Mutating a nanobody against a DUF1858 protein

The target is a DUF1858 domain-containing protein from Calditrichota, possibly a single domain of it: MKKQYNSTKKGYTMKITANMLIEDIVEQFPETIRPMQEMGVQCMVCGEPVWGTLEEKVKEKGMDNLEEIVQRLNDVVKNKEHVTEKGI

The starting nanobody, numbered sequentially along its chain: QVQLVESGGGLVQAGDSLRLACAASGITFGISAMGWFRQAPGKEREYIARITAIKGRAYYADSVKGRYTISRDNAKNTAYLQMNSLKPEDTANYYCAARELGAKVSAKNIWPYWGQGTQVTVSS

Predicted starting complex, target first:
């Protein structure tokens, strides 16, 4: 069952939001690069992060699943934290 | 209040080097991306370089690749632009810009904070 996120909810804060720059997302969370590409969100060109926000890039592709993309990227980040914690 | 103050501009000859500094206050510098831009008279502002907040990765416009180096000193809250092999076409007012990681931005305002500029003039 998919959790419902609300970035304004008290006590729960998403690490990635739609209005963040792609550059900032991939610098903080390089684990998001491959998932973004798999979902059709271009994040890197010639080894350089693209200009623009996540929302802008999703809209450029004519995609209507921005909320799902944001949620999946936050899930990727959360899962990486758990794996890293266990591996130590 | 955020303040960005550029320094190090001046008059130099073609082939010379020059180092610009951008001293920042009123932001959390360690989570701020820093950028350099320039504007020649009668031209639109041109992106030059940027350095990212956390990992300090540097990116450059093609027009300056291999000649300019951006760097940062988080202990001094300062970003630098080392400019080598200067050409007369590098003559411009050079601006520093900043954004804090996680700040709300829009397509029209990716860089909310700007300095007032420092003039670089390269004579032939």
């Amino acid at each position: 069952m998919k959790k419902q996120y609300n970035s304004t909810k008290k006590g729960y804060t998403m690490k990635i939001t739609a209005n963040m720059l792609i550059e900032d997302i991939v610098e903080q969370f390089p684990e998001t690069i491959r998932p973004m590409q798999e979902m059709g969100v271009q994040c890197m060109v010639c080894g350089e992060p693209v200009w623009g926000t996540l929302e802008e890039k999703v809209k450029e592709k004519g995609m209507d699943n921005l909320e799902e993309i944001v949620q999946r990227l936050n899930d990727v980040v959360k899962n990486k934290e758990h794996v890293t914690e266990k591996g130590i | 209040q955020v303040q960005l103050v550029e320094s190090g501009g001046g008059l130099v000859q073609a082939g010379d080097s020059l180092r610009l500094a951008c001293a920042a206050s009123g932001i959390t510098f360690g989570i701020s991306a820093m950028g350099w831009f320039r504007q020649a008279p009668g031209k639109e502002r041109e992106y030059i370089a940027r350095i990212t907040a956390i990992k300090g990765r540097a990116y450059y416009a093609d027009s300056v690749k291999g000649r300019y180096t951006i760097s940062r000193d988080n202990a001094k809250n300062t970003a630098y632009l080392q400019m080598n092999s200067l050409k007369p076409e590098d003559t411009a007012n050079y601006y520093c810009a900043a954004r804090e990681l996680g700040a709300k931005v829009s397509a029209k305002n990716i860089w909310p904070y700007w300095g007032q500029g420092t003039q670089v003039t390269v004579s032939s």

Every structure and outcome here is a computed prediction, not a measurement.

What happens when the nanobody's Arg50 goes to Leu and Ala53 to Arg? In CDR2, Arg50 forms a salt bridge with target Glu23 and lies against target Trp51, while Ala53 only grazes target Glu27. The design ranks lower than the start, with no reliable predicted pose. Leucine cannot make the salt bridge, and arginine may crowd position 53.

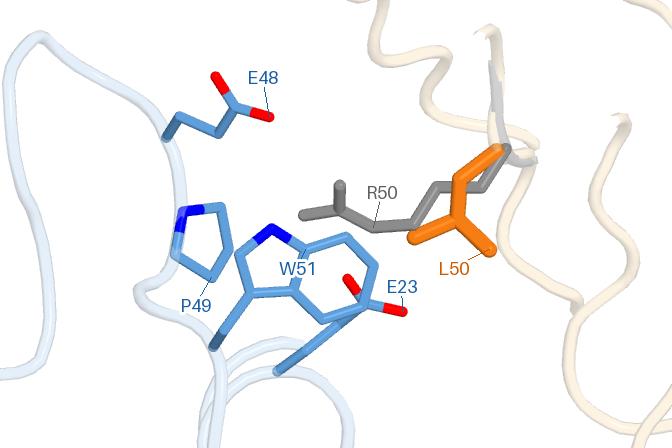
Arg50 to Leu, overlaid on the earlier pose near target Glu23 and Trp51, with the old side chain gray, the new one orange and target residues blue. Dashes in these pictures mark polar contacts in a single prediction; the description keeps to bonds found in a majority of the models.

How about Ile54 to Leu with Glu100 to Gly? Ile54 hydrogen bonds through its backbone to target Glu27, and Glu100, in CDR3, has no lasting contact. The ranking stays about level, so the start remains the running best. Leu54 keeps the bond and reaches target Gln28, while Gly100 makes no stable contact.

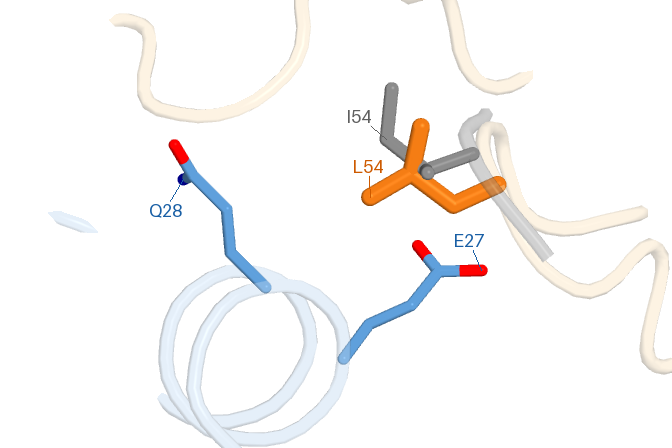
Ile54 to Leu beside target Glu27 and Gln28.

Can CDR2 take Ala53 to Gln and Ile54 to Arg? Both original residues sit by target Glu27. This pair ranks lower and cannot be placed with confidence. Arginine might seem a natural partner for glutamate, but the longer side chains may disturb a loop that binds through its backbone.

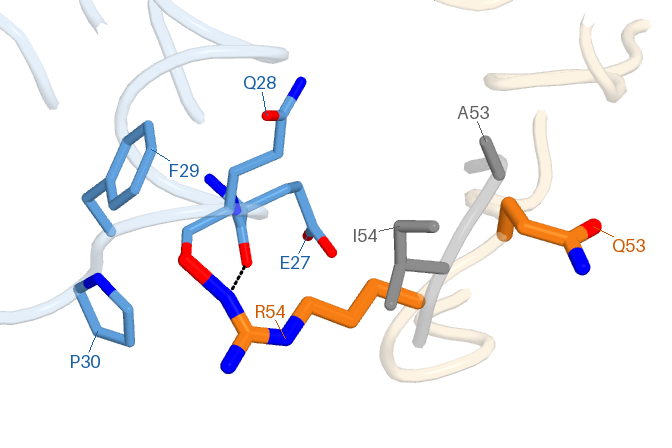
Ile54 to Arg and Ala53 to Gln near target Glu27 and Gln28.

What do Leu101 to His and Lys104 to Glu do in CDR3? Leu101 rests against target Asp24 and Gln28, and Lys104 against target Asn19. The design ranks far higher and becomes the running best, carrying both mutations forward. His101 hydrogen bonds to Asp24 and Gln28, while Glu104 bonds to target Thr17 and touches Gln4 and Asn19. The nanobody's Gly102 gains a backbone bond to Asp24, though its framework Tyr47 leaves target Trp51. Polar partners probably suit this polar patch, but the credit cannot be divided here.

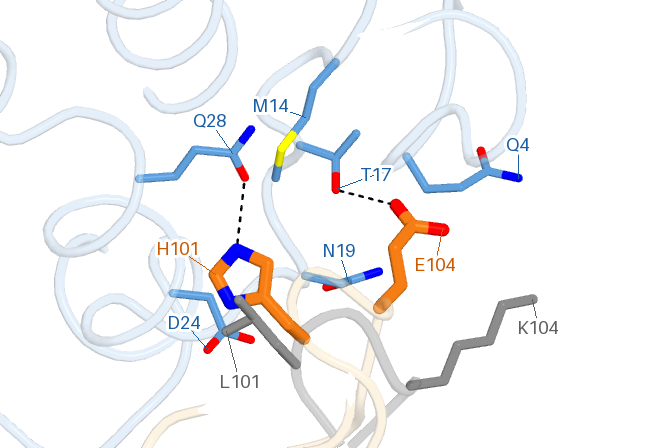
Lys104 to Glu and Leu101 to His with target Thr17, Asn19, Asp24 and Gln28.

What if Glu104 returns to Lys, alongside Ile54 to Leu? Glu104 holds the bond to target Thr17, and Ile54 sits against target Glu27. The result ranks lower than the running best. Leu54 again adds target Gln28, but Lys104 touches Thr17 and Asn19 without the hydrogen bond, whose loss is the likelier cause.

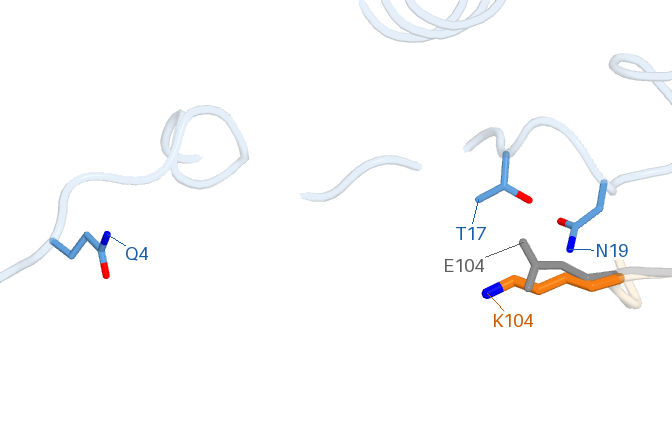
Glu104 to Lys near target Gln4, Thr17 and Asn19.

Where do Ala53 to Leu and Gly102 to Pro lead? Ala53 brushes target Glu27, and the Gly102 backbone bonds to target Asp24. They rank far lower, and the pose becomes uncertain. Proline has no backbone NH to donate and restricts the loop's shape, though bulk at 53 may also contribute.

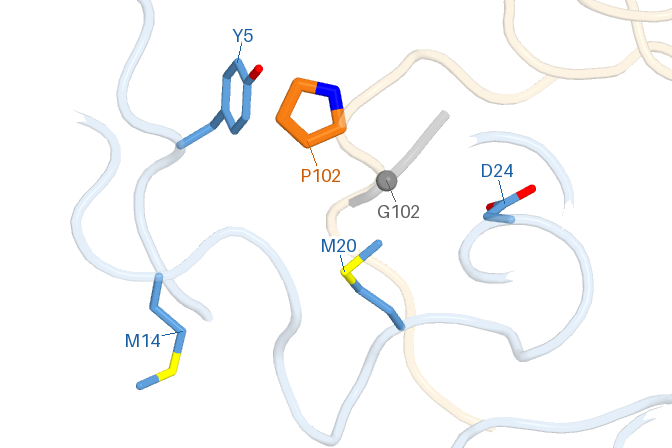
Gly102 to Pro near target Met20 and Asp24.

How does the nanobody fare with Arg99 to Val and Glu100 to Arg? Arg99 lies on target Leu21 and forms salt bridges with Glu23 and Asp24, while Glu100 only skims Asp24. It ranks far lower, without a dependable pose. Valine cannot reach or balance the two acids, and an arginine one position along apparently does not substitute.

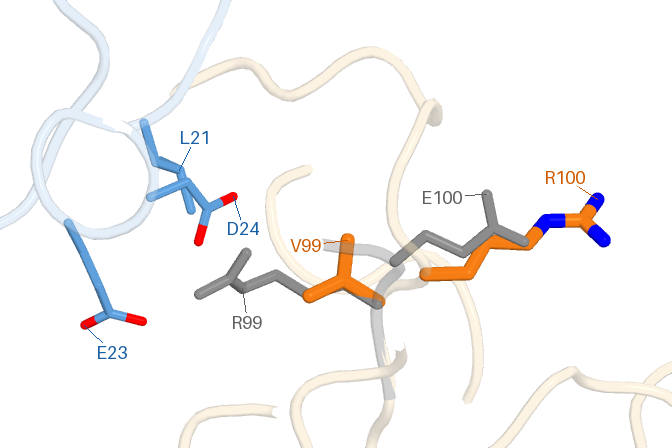
Arg99 to Val and Glu100 to Arg, overlaid on the earlier pose by target Leu21, Glu23 and Asp24.

Do Arg57 to Gly and Trp111 to Tyr make a difference? Arg57 in CDR2 hardly meets target Glu27, and Trp111 in CDR3 leans on target Trp51. The ranking scarcely moves, and neither mutation is kept. Gly57 stays marginal, and Tyr111 loses steady contact, but the nanobody's Tyr47 returns to Trp51, perhaps compensating.

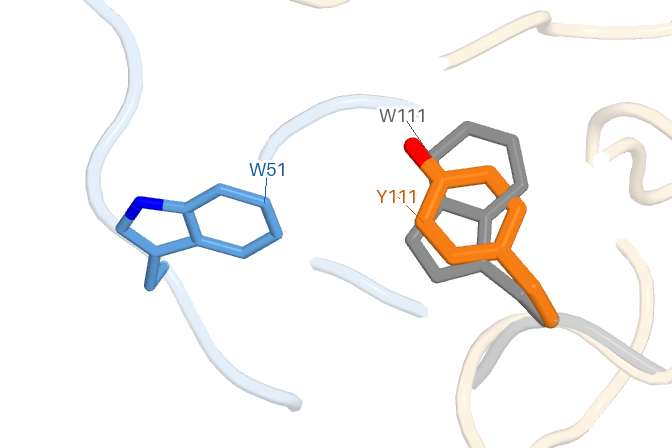
Trp111 to Tyr beside target Trp51.

What comes of Thr52 to Tyr with Glu100 to Lys? Thr52 nestles against target Glu23 and Glu27, hydrogen bonding to the latter, while Glu100 is at the fringe of target Asp24. The design ranks far lower, and no convincing complex emerges. Tyrosine keeps a hydroxyl, but its ring may be too large for threonine's place.

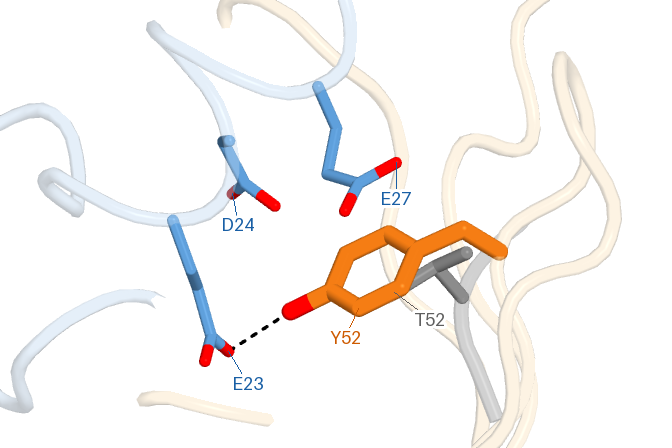
Thr52 to Tyr among target Glu23, Asp24 and Glu27.

And Arg57 to His with Gly102 to Lys? Arg57 has only a faint contact with target Glu27, whereas Gly102 bonds to target Asp24. This one also ranks far lower, with its placement unresolved. Since Arg57 was dispensable in an earlier design, suspicion falls on position 102, where the loop may need glycine's small size or flexibility.

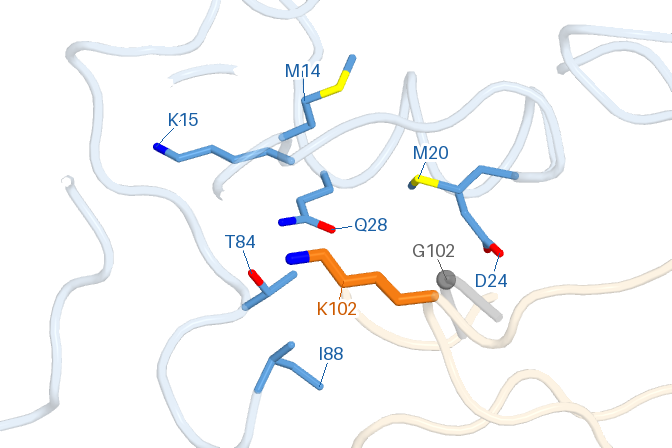
Gly102 to Lys near target Met20, Asp24 and Gln28.

How do two conservative mutations, Arg99 to Lys and Glu104 to Asp, compare? Arg99 bridges target Glu23 and Asp24, and Glu104 touches target Gln4, Thr17 and Asn19. They rank far lower. Yet Lys99 keeps both salt bridges, Asp104 keeps the Thr17 bond with less surrounding contact, and the nanobody's Tyr47 regains target Trp51. The contacts do not explain so large a drop, though arginine's broad guanidinium group may hold two acids better than lysine's amine.

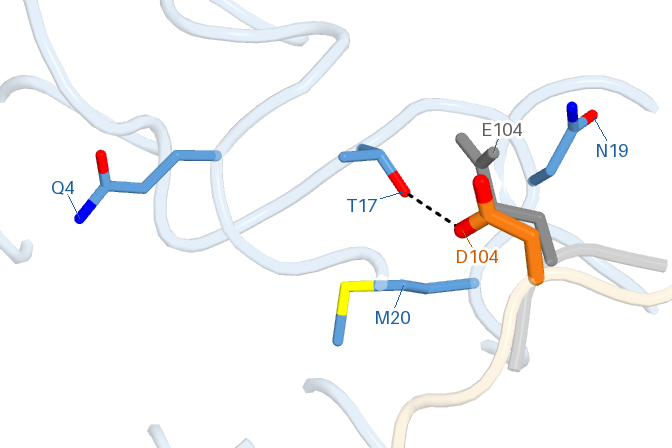
Glu104 to Asp near target Gln4, Thr17 and Asn19.

What follows from Gly56 to Phe and Ile110 to Leu? Gly56 in CDR2 is at the edge of target Glu27, and Ile110 in CDR3 covers the hydrophobic target residues Leu21 and Trp51. The pair ranks lower. Both new residues keep the same partners, so the contacts leave the cause open.

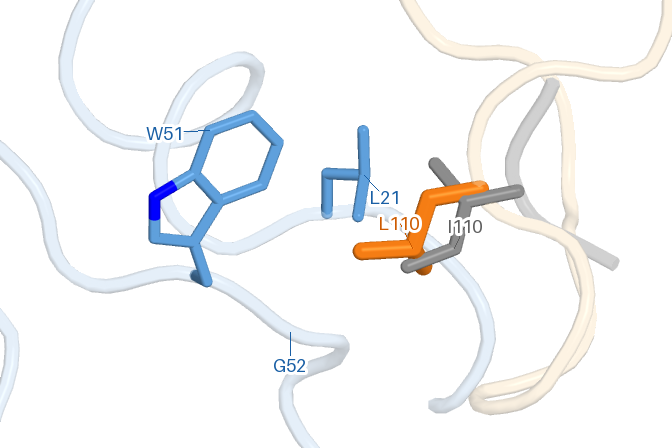
Ile110 to Leu by target Leu21 and Trp51.

What about Glu100 to Arg with Trp111 to Asp? Glu100 grazes target Asp24, and Trp111 rests on target Trp51. The design ranks far lower and has no trustworthy pose. Tyrosine was tolerated at 111, so exchanging an aromatic ring for a small charged group beside Trp51 is a plausible cause.

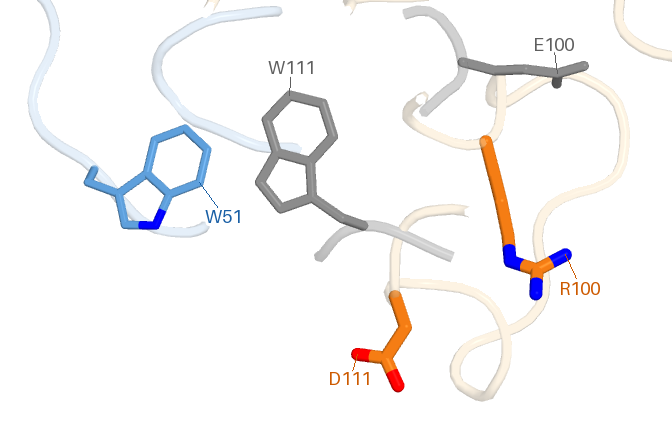
Glu100 to Arg and Trp111 to Asp, overlaid on the earlier pose with target Trp51.

How does Ile54 to Leu combine with Glu104 to Asn? Ile54 contacts target Glu27, and Glu104 bonds to target Thr17. This design ranks higher, and both mutations join the running best. Leu54 adds target Gln28, while Asn104 keeps the Thr17 bond and touches Asn19. The earlier design with Leu54 and Lys104 differs only at 104, so asparagine is favored over lysine there, probably because it makes that bond. A negative charge is evidently not required.

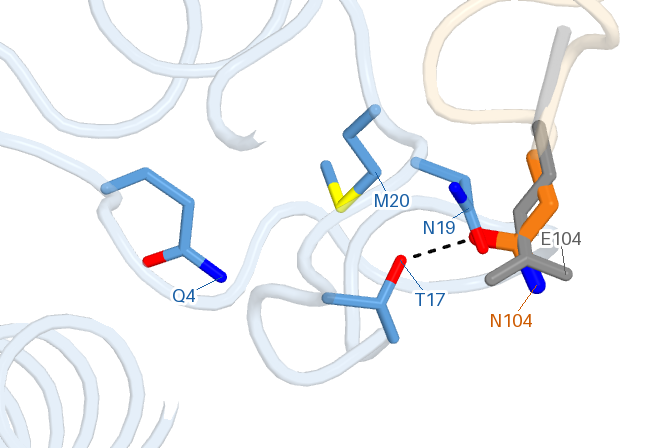
Glu104 to Asn near target Thr17 and Asn19.

What is the effect of Ile31 to Val and Arg99 to His? Ile31 in CDR1 touches target Tyr12, and Arg99 pairs with target Glu23 and Asp24. The design ranks far lower. Val31 loses its contact, and His99 keeps target Leu21 but trades both salt bridges for a hydrogen bond to Asp24. Shorter and mostly uncharged, histidine seems a poor match for two acids.

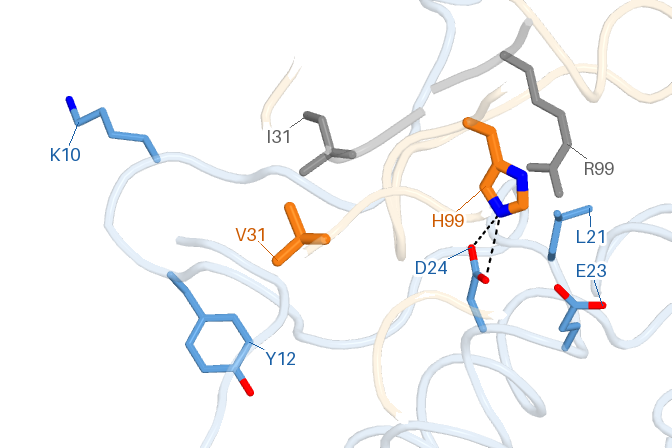
Arg99 to His and Ile31 to Val with target Tyr12, Leu21, Glu23 and Asp24.

What happens with Ala53 to Thr and Arg99 to Lys? Ala53 skims target Glu27, and Arg99 holds its salt bridges to target Glu23 and Asp24. Together they rank far lower, leaving the pose in doubt. Either could be responsible, as every design enlarging Ala53 or replacing Arg99 has dropped.

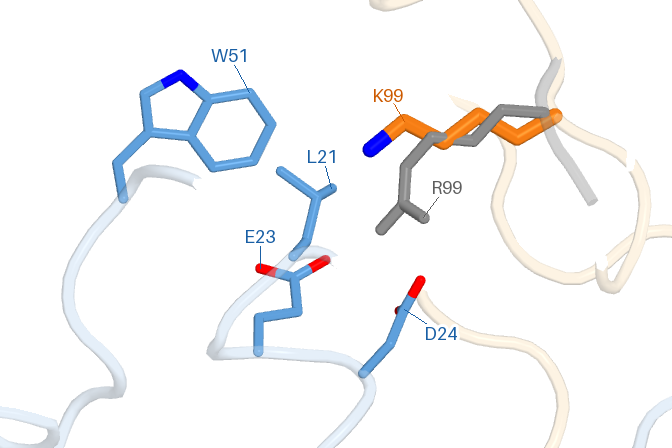
Arg99 to Lys, overlaid on the earlier pose near target Leu21, Glu23 and Asp24.

How do Thr28 to Pro and Tyr59 to Gly play out? Thr28 in CDR1 just brushes target Lys10, while Tyr59 in CDR2 lies against target Glu48 and Pro49. They rank lower. Pro28 has no steady partner, and Gly59 retains only a trace of contact with Glu48. Aromatic rings sit well against proline, so losing the tyrosine is the likelier cost.

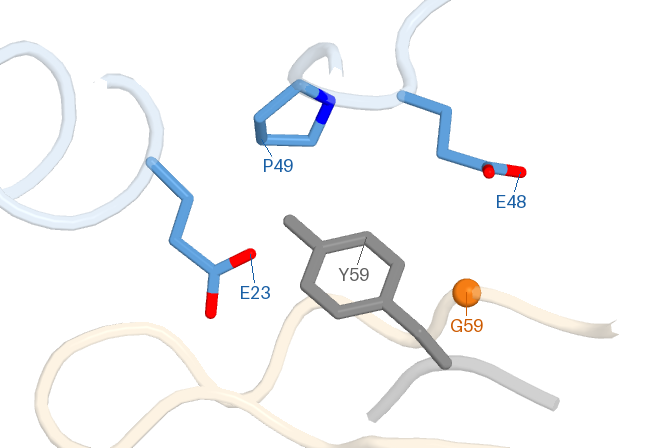
Tyr59 to Gly near target Glu48 and Pro49.

What do Ile31 to Leu and Glu100 to Arg bring? Ile31 touches target Tyr12, and Glu100 is on the margin of target Asp24. The pair ranks higher and is kept as the running best. Leu31 now meets target Glu85, while Arg100 still only grazes Asp24. A positive charge may complement this acidic surface, though neither mutation is isolated. The result also suggests that the earlier drops with Arg100 came from the accompanying mutations.

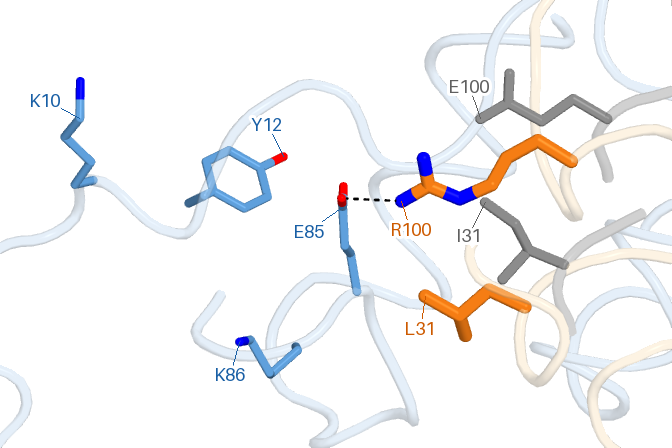
Ile31 to Leu and Glu100 to Arg with target Tyr12 and Glu85.

What if His101 returns to Leu, with Ser106 to Thr? His101 hydrogen bonds to target Asp24 and Gln28, and Ser106 has no stable contact. The design ranks far lower. Leu101 touches Asp24, Glu27 and Gln28 but bonds to none, and the nanobody's Lys55 loses its bond to the Glu27 backbone. Thr106 stays clear of the target, so the missing histidine bonds are the probable reason.

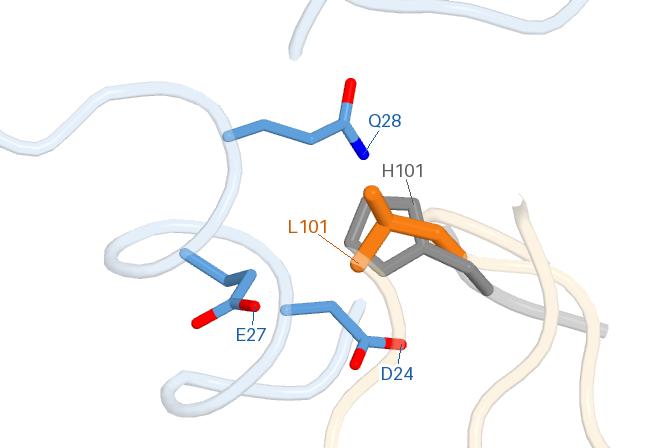
His101 to Leu by target Asp24, Glu27 and Gln28.

The best design overall carries Ile31 to Leu, Ile54 to Leu, Glu100 to Arg, Leu101 to His and Lys104 to Asn. It ranks far higher than the start and has a confidently predicted interface.

Its sequence is: QVQLVESGGGLVQAGDSLRLACAASGITFGLSAMGWFRQAPGKEREYIARITALKGRAYYADSVKGRYTISRDNAKNTAYLQMNSLKPEDTANYYCAARRHGANVSAKNIWPYWGQGTQVTVSS

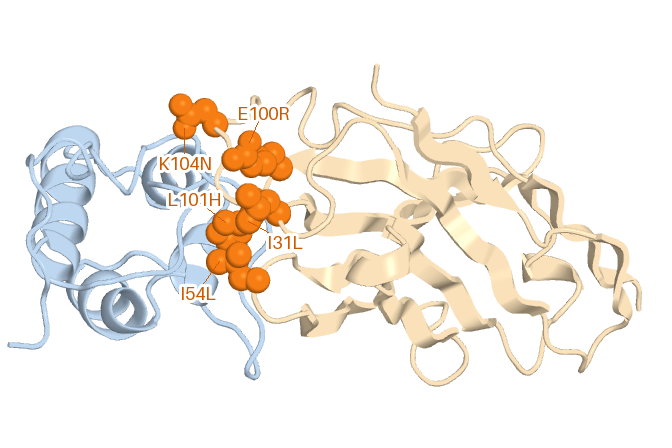
The final complex, with the target pale blue, the nanobody pale orange and side chains that differ from the start as orange spheres.

The predictions favor a binder that meets the target's acidic helix with well-placed charges and hydrogen bonds. That means arginines at nanobody positions 50 and 99 for target Glu23 and Asp24, histidine at 101 for Asp24 and Gln28, and a small Thr52 plus the backbone of Leu54 and Lys55 for Glu27. Position 104 does best with Asn, or else Glu, bonding to target Thr17. Alongside these, Val105, Ile110 and an aromatic at 111 cover target Leu21 and Trp51, and Tyr59 covers Pro49. Leu31 and Arg100 are favored as a pair.

Although each was tested with a second mutation, the changes the predictions warn against are replacing Arg99, even with lysine, enlarging Thr52, Ala53 or Gly102, putting leucine at 50 or 101, and removing the rings at 59 and 111.